# A nanobody against a helical face of kynureninase

The target, from a gammaproteobacterial kynureninase: MEVGVELQASADMTKVRDKSRRLGELFIQLVETHCEGMGFALASPRDAERRGSQVSFTHEHAYPIMQALIARNIIGDFRAPDILRFGFAPLYVRHVDIWDTVQALADIMTTGEWDKPQYKQRSAVT

The starting binder, a nanobody: DVQLVESGGGLVQPGGSLRLSCAASESNFSKYVFAWYRQGPGEQRELVAVILRNGMEVYADSVKGRFTISRDNAKNMVYLLMSNLRPEDTAVYYCNRAFAGPWGQGTQVTVSS

The site is a largely helical surface of the target. It offers the hydrophobic side chains of Leu26, Leu30, Trp99 and Val102, alongside the polar Arg22, Glu25, Gln29, His34 and His95. Residues are numbered sequentially along each chain, not by an antibody convention. All structures and reported effects on binding come from computation, not experiment.

In the starting model, the binder's Ala35, Val50 and Ala98, with framework residues Tyr37 and Leu47, surround the target's Trp99. The binder's CDR2 loop lies along the target from Arg22 to Thr33, and Phe99 of CDR3 rests beside the target's His34 and Trp99. Every substitution below is in the binder, and each variant is built from and compared with the running best, initially the starting design.

## CDR2 and CDR3 on the helical face

The first variant combines Glu57Tyr, Ala98Phe and Phe99Leu, and in predicted binding it is a step backward from the running best. The model cannot place it reliably, so its contacts are unknown. In the starting design, Ala98 sits against the target's Trp99, and Phe99 reaches the target's Leu30, His34, Trp99, Val102 and Gln103. A ring at 98 may crowd the tryptophan, while leucine at 99 offers less surface.

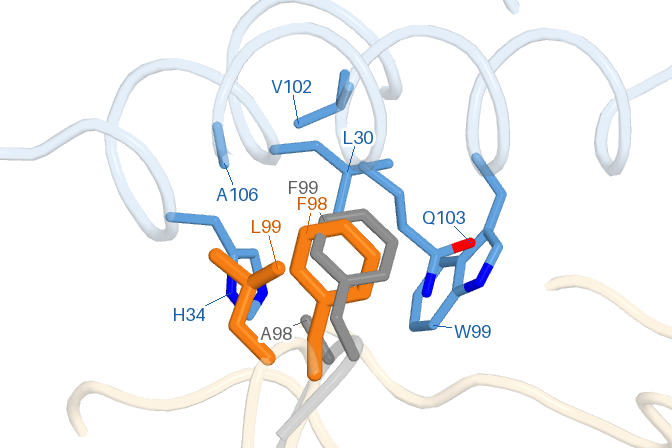
Binder substitutions Phe99Leu and Ala98Phe near the target's His34, Trp99 and Val102, with old side chains gray, new ones orange and target residues blue. Dashes in these pictures mark polar contacts in a single prediction; only those that persist from model to model count as bonds in the text.

With Leu52Phe, Arg53Lys and Phe99Leu, the binder likely ranks below the running best. Again no dependable pose emerges. The original Leu52 lies against the target's Glu25, Leu26 and Gln29, while Arg53 hydrogen-bonds to Gln29 and forms a salt bridge with Glu32. Both variants so far share Phe99Leu, which casts suspicion on it without isolating it.

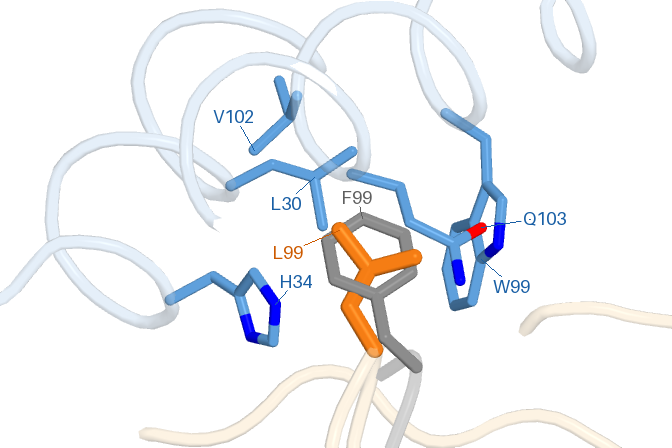
Binder substitution Phe99Leu with the target's Leu30, His34, Trp99, Val102 and Gln103.

Carrying Val58Phe, the binder forms a predicted interaction far stronger than that of the running best. Valine touches the target's Leu26 and His95; phenylalanine keeps both and also reaches Arg22. The ring probably covers surface that valine leaves open, and an aromatic face suits histidine and arginine neighbours. Elsewhere, the binder's Lys31 gains a salt bridge with the target's Glu36, and Val33 replaces Phe99 against the target's Leu30. Phe58 is carried forward.

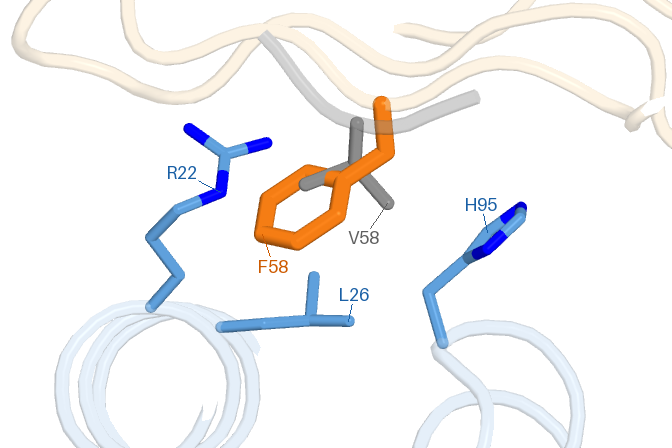
Binder substitution Val58Phe with the target's Arg22, Leu26 and His95.

## The CDR3 loop and the middle of CDR2

Per the model, Asn54Ser with Ala98Ser and Phe99Val probably impairs recognition of the target severely. Position 54 is peripheral with either side chain. Ala98 rests on the target's His34 and Trp99, whereas serine only grazes His34. Val99 retains the target's Gln103 but gives up His34, Trp99 and Val102. A new backbone hydrogen bond from the binder's Tyr59 to the target's His95 apparently cannot make up for the lost CDR3 packing.

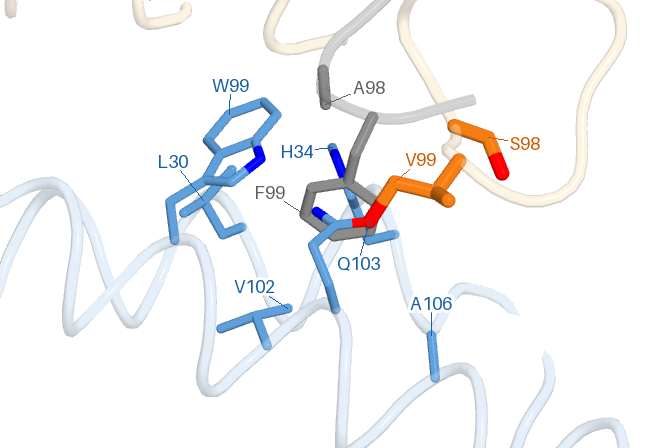
Binder substitutions Phe99Val and Ala98Ser near the target's His34, Trp99, Val102 and Gln103.

Judged against the running best, the Gly101Asn variant's modelled hold on the target is neither firmer nor looser. Neither residue makes lasting contact with the target, which probably explains why this CDR3 position accepts the larger, polar side chain. Gly101 stays.

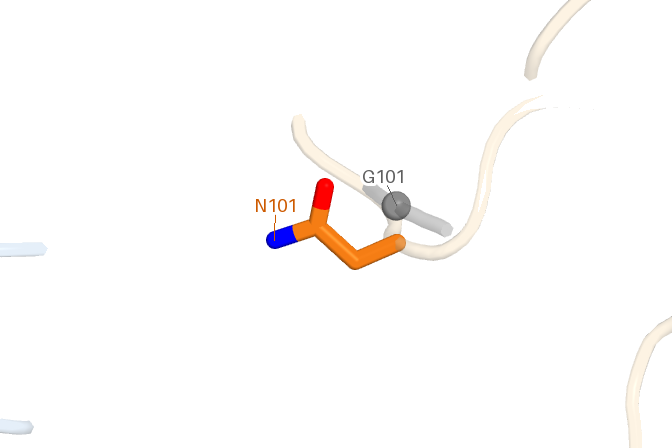
Binder substitution Gly101Asn, with no target residue near enough to draw.

For Leu52Met, Met56Leu and Ala98Ser together, the predicted binding verdict is strongly unfavorable. Met52 keeps leucine's partners, the target's Glu25, Leu26 and Gln29. Met56 lies along the target's Arg22 and Glu25, but Leu56 only brushes Arg22. Ser98 loosens contact with the target's His34 and Trp99, and the binder's Arg53 loses a hydrogen bond to the target's Gln29. Several small losses may add up, and no single substitution can be blamed.

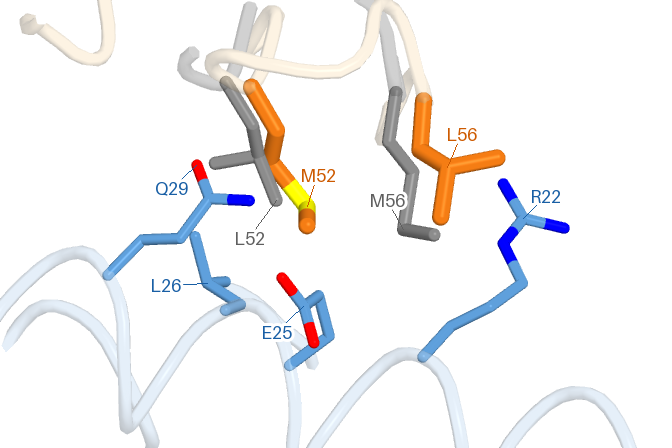
Binder substitutions Leu52Met and Met56Leu with the target's Arg22, Glu25, Leu26 and Gln29.

## CDR2 from the target's Gln29 to His95

In terms of predicted binding, Arg53Leu with Phe58Val and Phe99Trp is a long step backward from the running best. The model finds no convincing placement. Leucine cannot reproduce arginine's side-chain bonds to the target's Gln29 and Glu32, and valine undoes the earlier gain at 58. With those changes alongside it, the variant says little about whether tryptophan fits at 99.

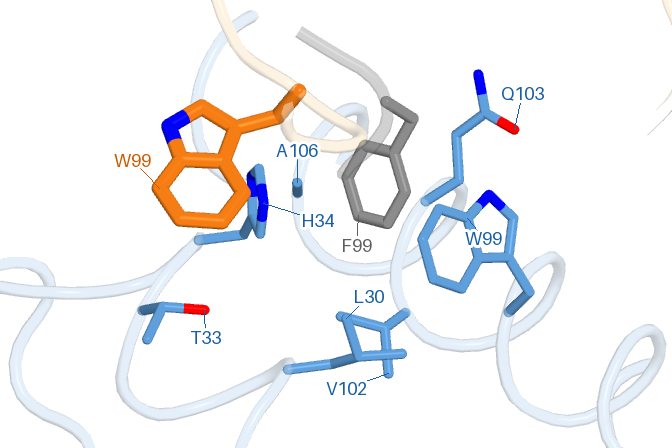
Binder substitution Phe99Trp, overlaid on the earlier design's pose, near the target's Leu30, His34, Trp99 and Val102.

With Arg53Gln alone, the binder likely ranks below the running best. Arginine bonds to the target's Gln29 through both backbone and side chain, rests on Thr33 and pairs with Glu32, though it also approaches the like-charged Arg46. Glutamine merely lies against Gln29. The binder's Ala98 gains a backbone hydrogen bond to the target's His34 and Phe99 regains Leu30, but the losses at 53 seem to matter more.

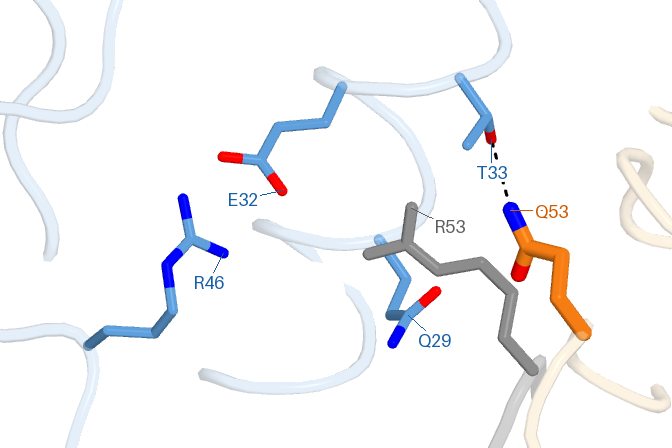
Binder substitution Arg53Gln with the target's Gln29, Glu32, Thr33 and Arg46.

Carrying Arg53Gly, Tyr59Arg and Ala98Ile, the binder is predicted to interact far more weakly than the running best. Its position on the target is uncertain. Glycine removes the side chain that covers the target's Gln29 and Thr33, and branched isoleucine may be too bulky beside the target's His34 and Trp99. Tyr59 only skims the target's His95, so it has little direct contact to lose.

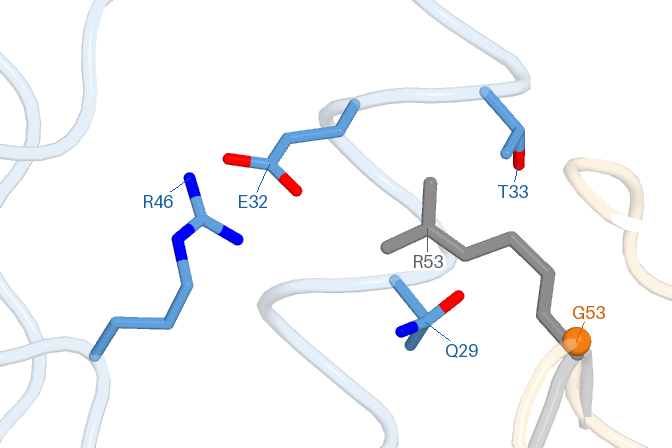
Binder substitution Arg53Gly beside the target's Gln29, Glu32, Thr33 and Arg46.

Per the model, Leu52Asn with Arg53Leu and Glu57Ser probably impairs recognition greatly. Asn52 gains a hydrogen bond to the target's Gln29 but abandons Glu25 and Leu26, while Leu53 keeps only packing against Gln29. The binder's Met56 also slips off the target's Glu25. Ser57 preserves the bond to the target's Arg22, which uses the backbone. One new hydrogen bond appears to be poor payment for the packing and polar bonds surrendered.

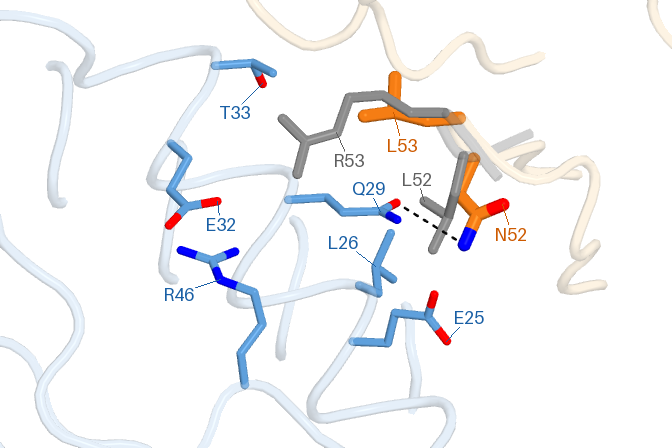
Binder substitutions Arg53Leu and Leu52Asn near the target's Glu25, Leu26, Gln29 and Glu32.

Judged against the running best, the variant with Arg53Met, Phe58Tyr and Tyr59Asn has a much looser predicted hold. No trustworthy pose is available to explain it. Methionine has a long side chain but no charge to pair with the target's Glu32, and tyrosine adds a hydroxyl to the ring lying by the target's Arg22, Leu26 and His95. These effects cannot be separated from each other or from the change at 59.

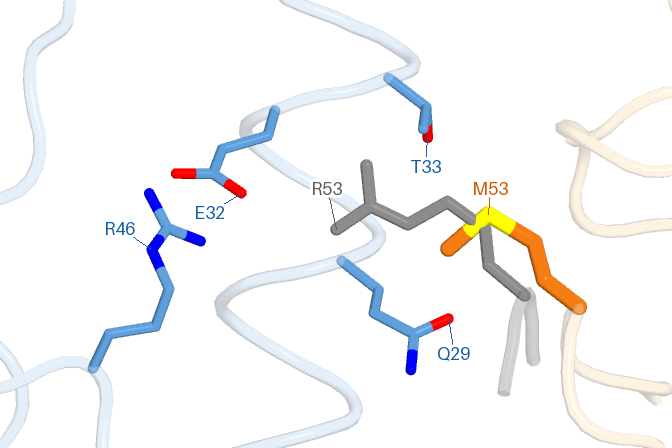
Binder substitution Arg53Met beside the target's Gln29, Glu32, Thr33 and Arg46.

For Glu57Trp, Phe58Asp and Phe99Met, the computed binding verdict is unfavorable. Trp57 keeps the backbone bond to the target's Arg22. Asp58 forms a salt bridge with Arg22 and a hydrogen bond to His95, but leaves Leu26. Met99 retains phenylalanine's partners and adds the target's Leu30. The binder's Tyr32 and Leu47 gain contacts, yet Ala35 and Tyr37 lose the target's Trp99, and Ala98 loses His34. The new polar bonds may not repay the hydrophobic burial lost.

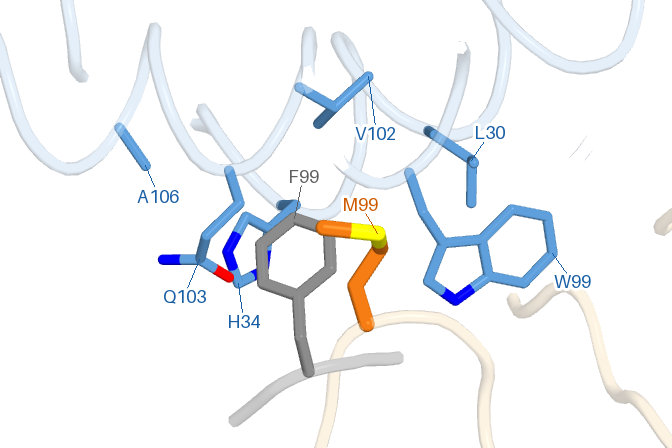
Binder substitution Phe99Met among the target's Leu30, His34, Trp99, Val102 and Gln103.

## The loops around the target's Leu30 and His34

In terms of predicted binding, Val33Ile with Arg97Lys and Ala98Gly is an improvement over the running best. In CDR1, isoleucine's extra carbon extends contact from the target's Leu30 to Gln29 and Trp99. Lys97 makes a backbone hydrogen bond to the target's His34, which arginine only grazes, while Gly98 touches His34 and Trp99 more lightly than alanine. Fuller CDR1 packing and a more pliable CDR3 could both contribute. All three substitutions are carried forward.

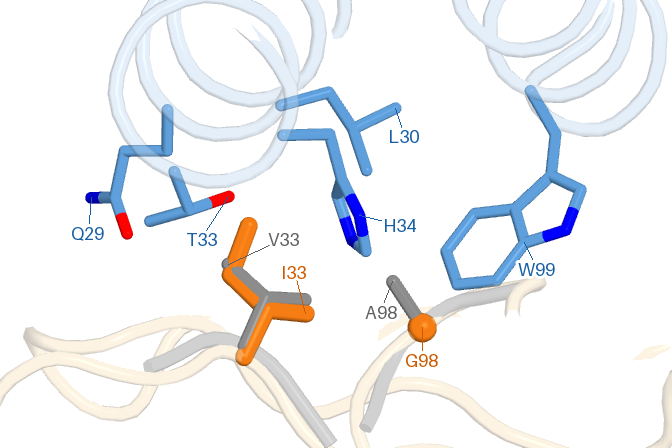
Binder substitutions Val33Ile and Ala98Gly near the target's Gln29, Leu30, His34 and Trp99.

With Ala100Gly, the binder likely ranks alongside the running best. Neither side of the exchange involves steady contact with the target, so deleting the methyl group appears to cost nothing. The running best is unchanged.

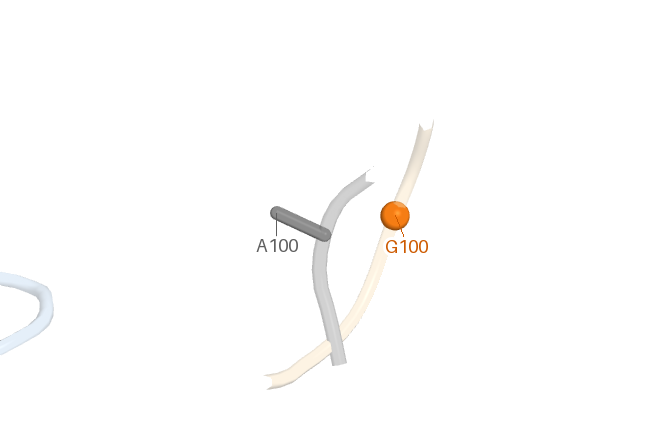
Binder substitution Ala100Gly, with no target residue within drawing range.

Carrying Ala35Ser, Arg53Lys and Ala100Gly, the binder forms a predicted interaction stronger than that of the running best. Ser35 stays against the target's Trp99. Lys53 keeps the backbone bond and packing with the target's Gln29, but gives up the side-chain bond, the Thr33 contact and the Glu32 salt bridge; it also escapes the like-charged Arg46. Gly100 now brushes the target's His34, and the binder's Phe99 gains a backbone hydrogen bond to that histidine. Since Ala100Gly alone is neutral, the gain presumably needs at least one of its companions. All three are kept.

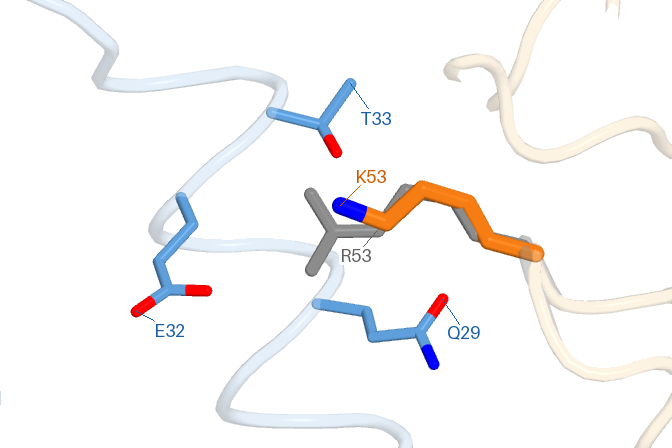
Binder substitution Arg53Lys with the target's Gln29, Glu32 and Thr33.

Per the model, Ile33Val with Leu52Phe and Lys97Leu probably impairs recognition severely. The variant does not settle into a reliable pose. In the running best, Ile33 and Leu52 both lie against the target's Gln29, and Lys97 by now only skirts His34. Both variants containing Phe52 lack a clear pose, suggesting that a ring fits poorly against this helix, though neither tests it alone.

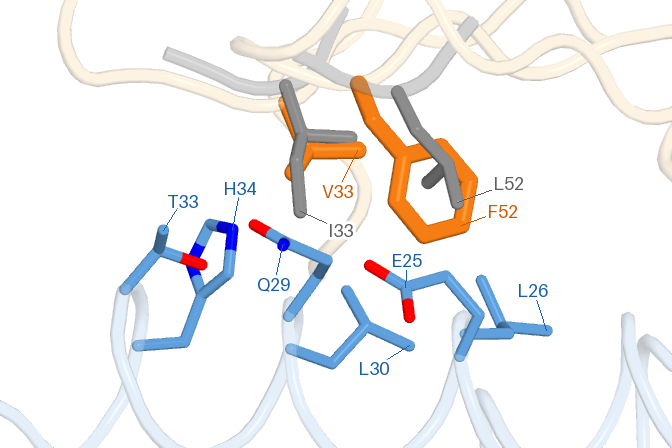
Binder substitutions Leu52Phe and Ile33Val near the target's Glu25, Leu26, Gln29 and Leu30.

Judged against the running best, the variant with Ile33Val, Lys53Arg and Met56Leu has a predicted hold that is neither firmer nor looser. Val33 makes only glancing contacts around the target's Gln29 and Leu30. Arg53 recovers its side-chain bonds to the target's Gln29 and Glu32, along with its proximity to Arg46, and the binder's Asn54 gains a hydrogen bond to Gln29. Leu56 here keeps both of methionine's partners, the target's Arg22 and Glu25, so leucine is not inherently unsuitable. Gains and losses may cancel, and the running best stands.

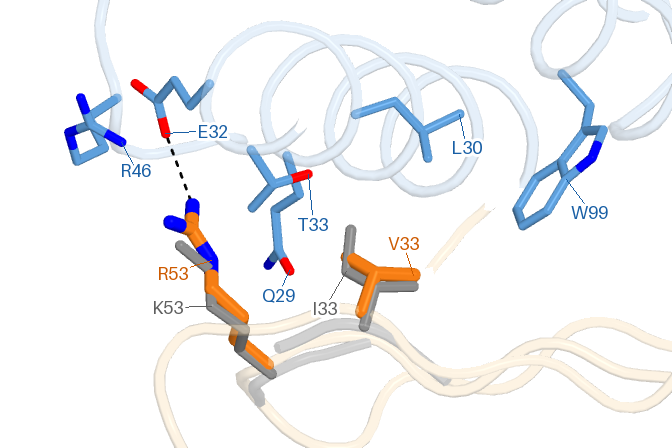
Binder substitutions Lys53Arg and Ile33Val near the target's Gln29, Leu30, Glu32 and Arg46.

## The whole interface

The best design overall carries Val33Ile, Ala35Ser, Arg53Lys, Val58Phe, Arg97Lys, Ala98Gly and Ala100Gly. It is predicted to bind far better than the starting design, and its interface is modelled with confidence.

Its sequence: DVQLVESGGGLVQPGGSLRLSCAASESNFSKYIFSWYRQGPGEQRELVAVILKNGMEFYADSVKGRFTISRDNAKNMVYLLMSNLRPEDTAVYYCNKGFGGPWGQGTQVTVSS

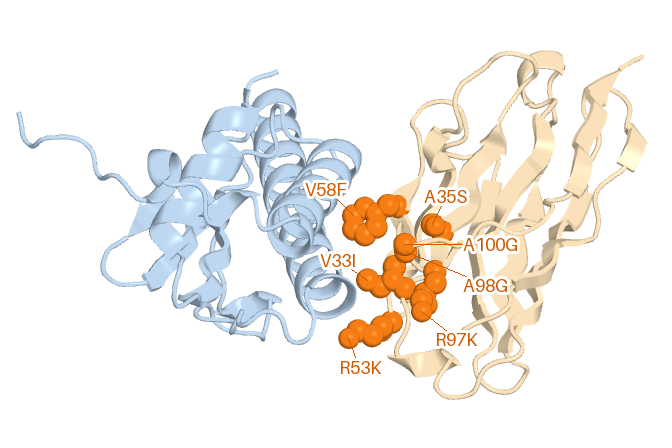
The final complex, with the target pale blue, the binder pale orange and side chains that differ from the start shown as orange spheres.

The predictions favor a binder that covers this helical face with well-fitted, mostly nonpolar side chains. The clearest preference is phenylalanine at binder position 58, against the target's Arg22, Leu26 and His95. The binder's Phe99 covers a second patch, comprising the target's Leu30, His34, Trp99, Val102, Gln103 and Ala106, and bonds to His34 through its backbone. Every variant replacing either ring fares worse, although each includes other changes.

Between these patches, the binder's Ser35, Tyr37, Leu47 and Val50 enclose the target's Trp99, with Tyr37 also hydrogen-bonding to it. Aliphatic side chains suit binder positions 33 and 52, and methionine or leucine can serve at 56. Position 53 favors a long, positively charged residue, lysine or arginine, whose backbone bonds to the target's Gln29; the Glu32 salt bridge appears dispensable. Position 57 bonds to the target's Arg22 through its backbone, and positions 100 and 101 tolerate the changes tried.

The predictions argue against uncharged residues at 53 and against trading hydrophobic coverage at 52 or 58 for polar bonds. More tentatively, they disfavor a ring at 52 and anything larger than alanine at 98.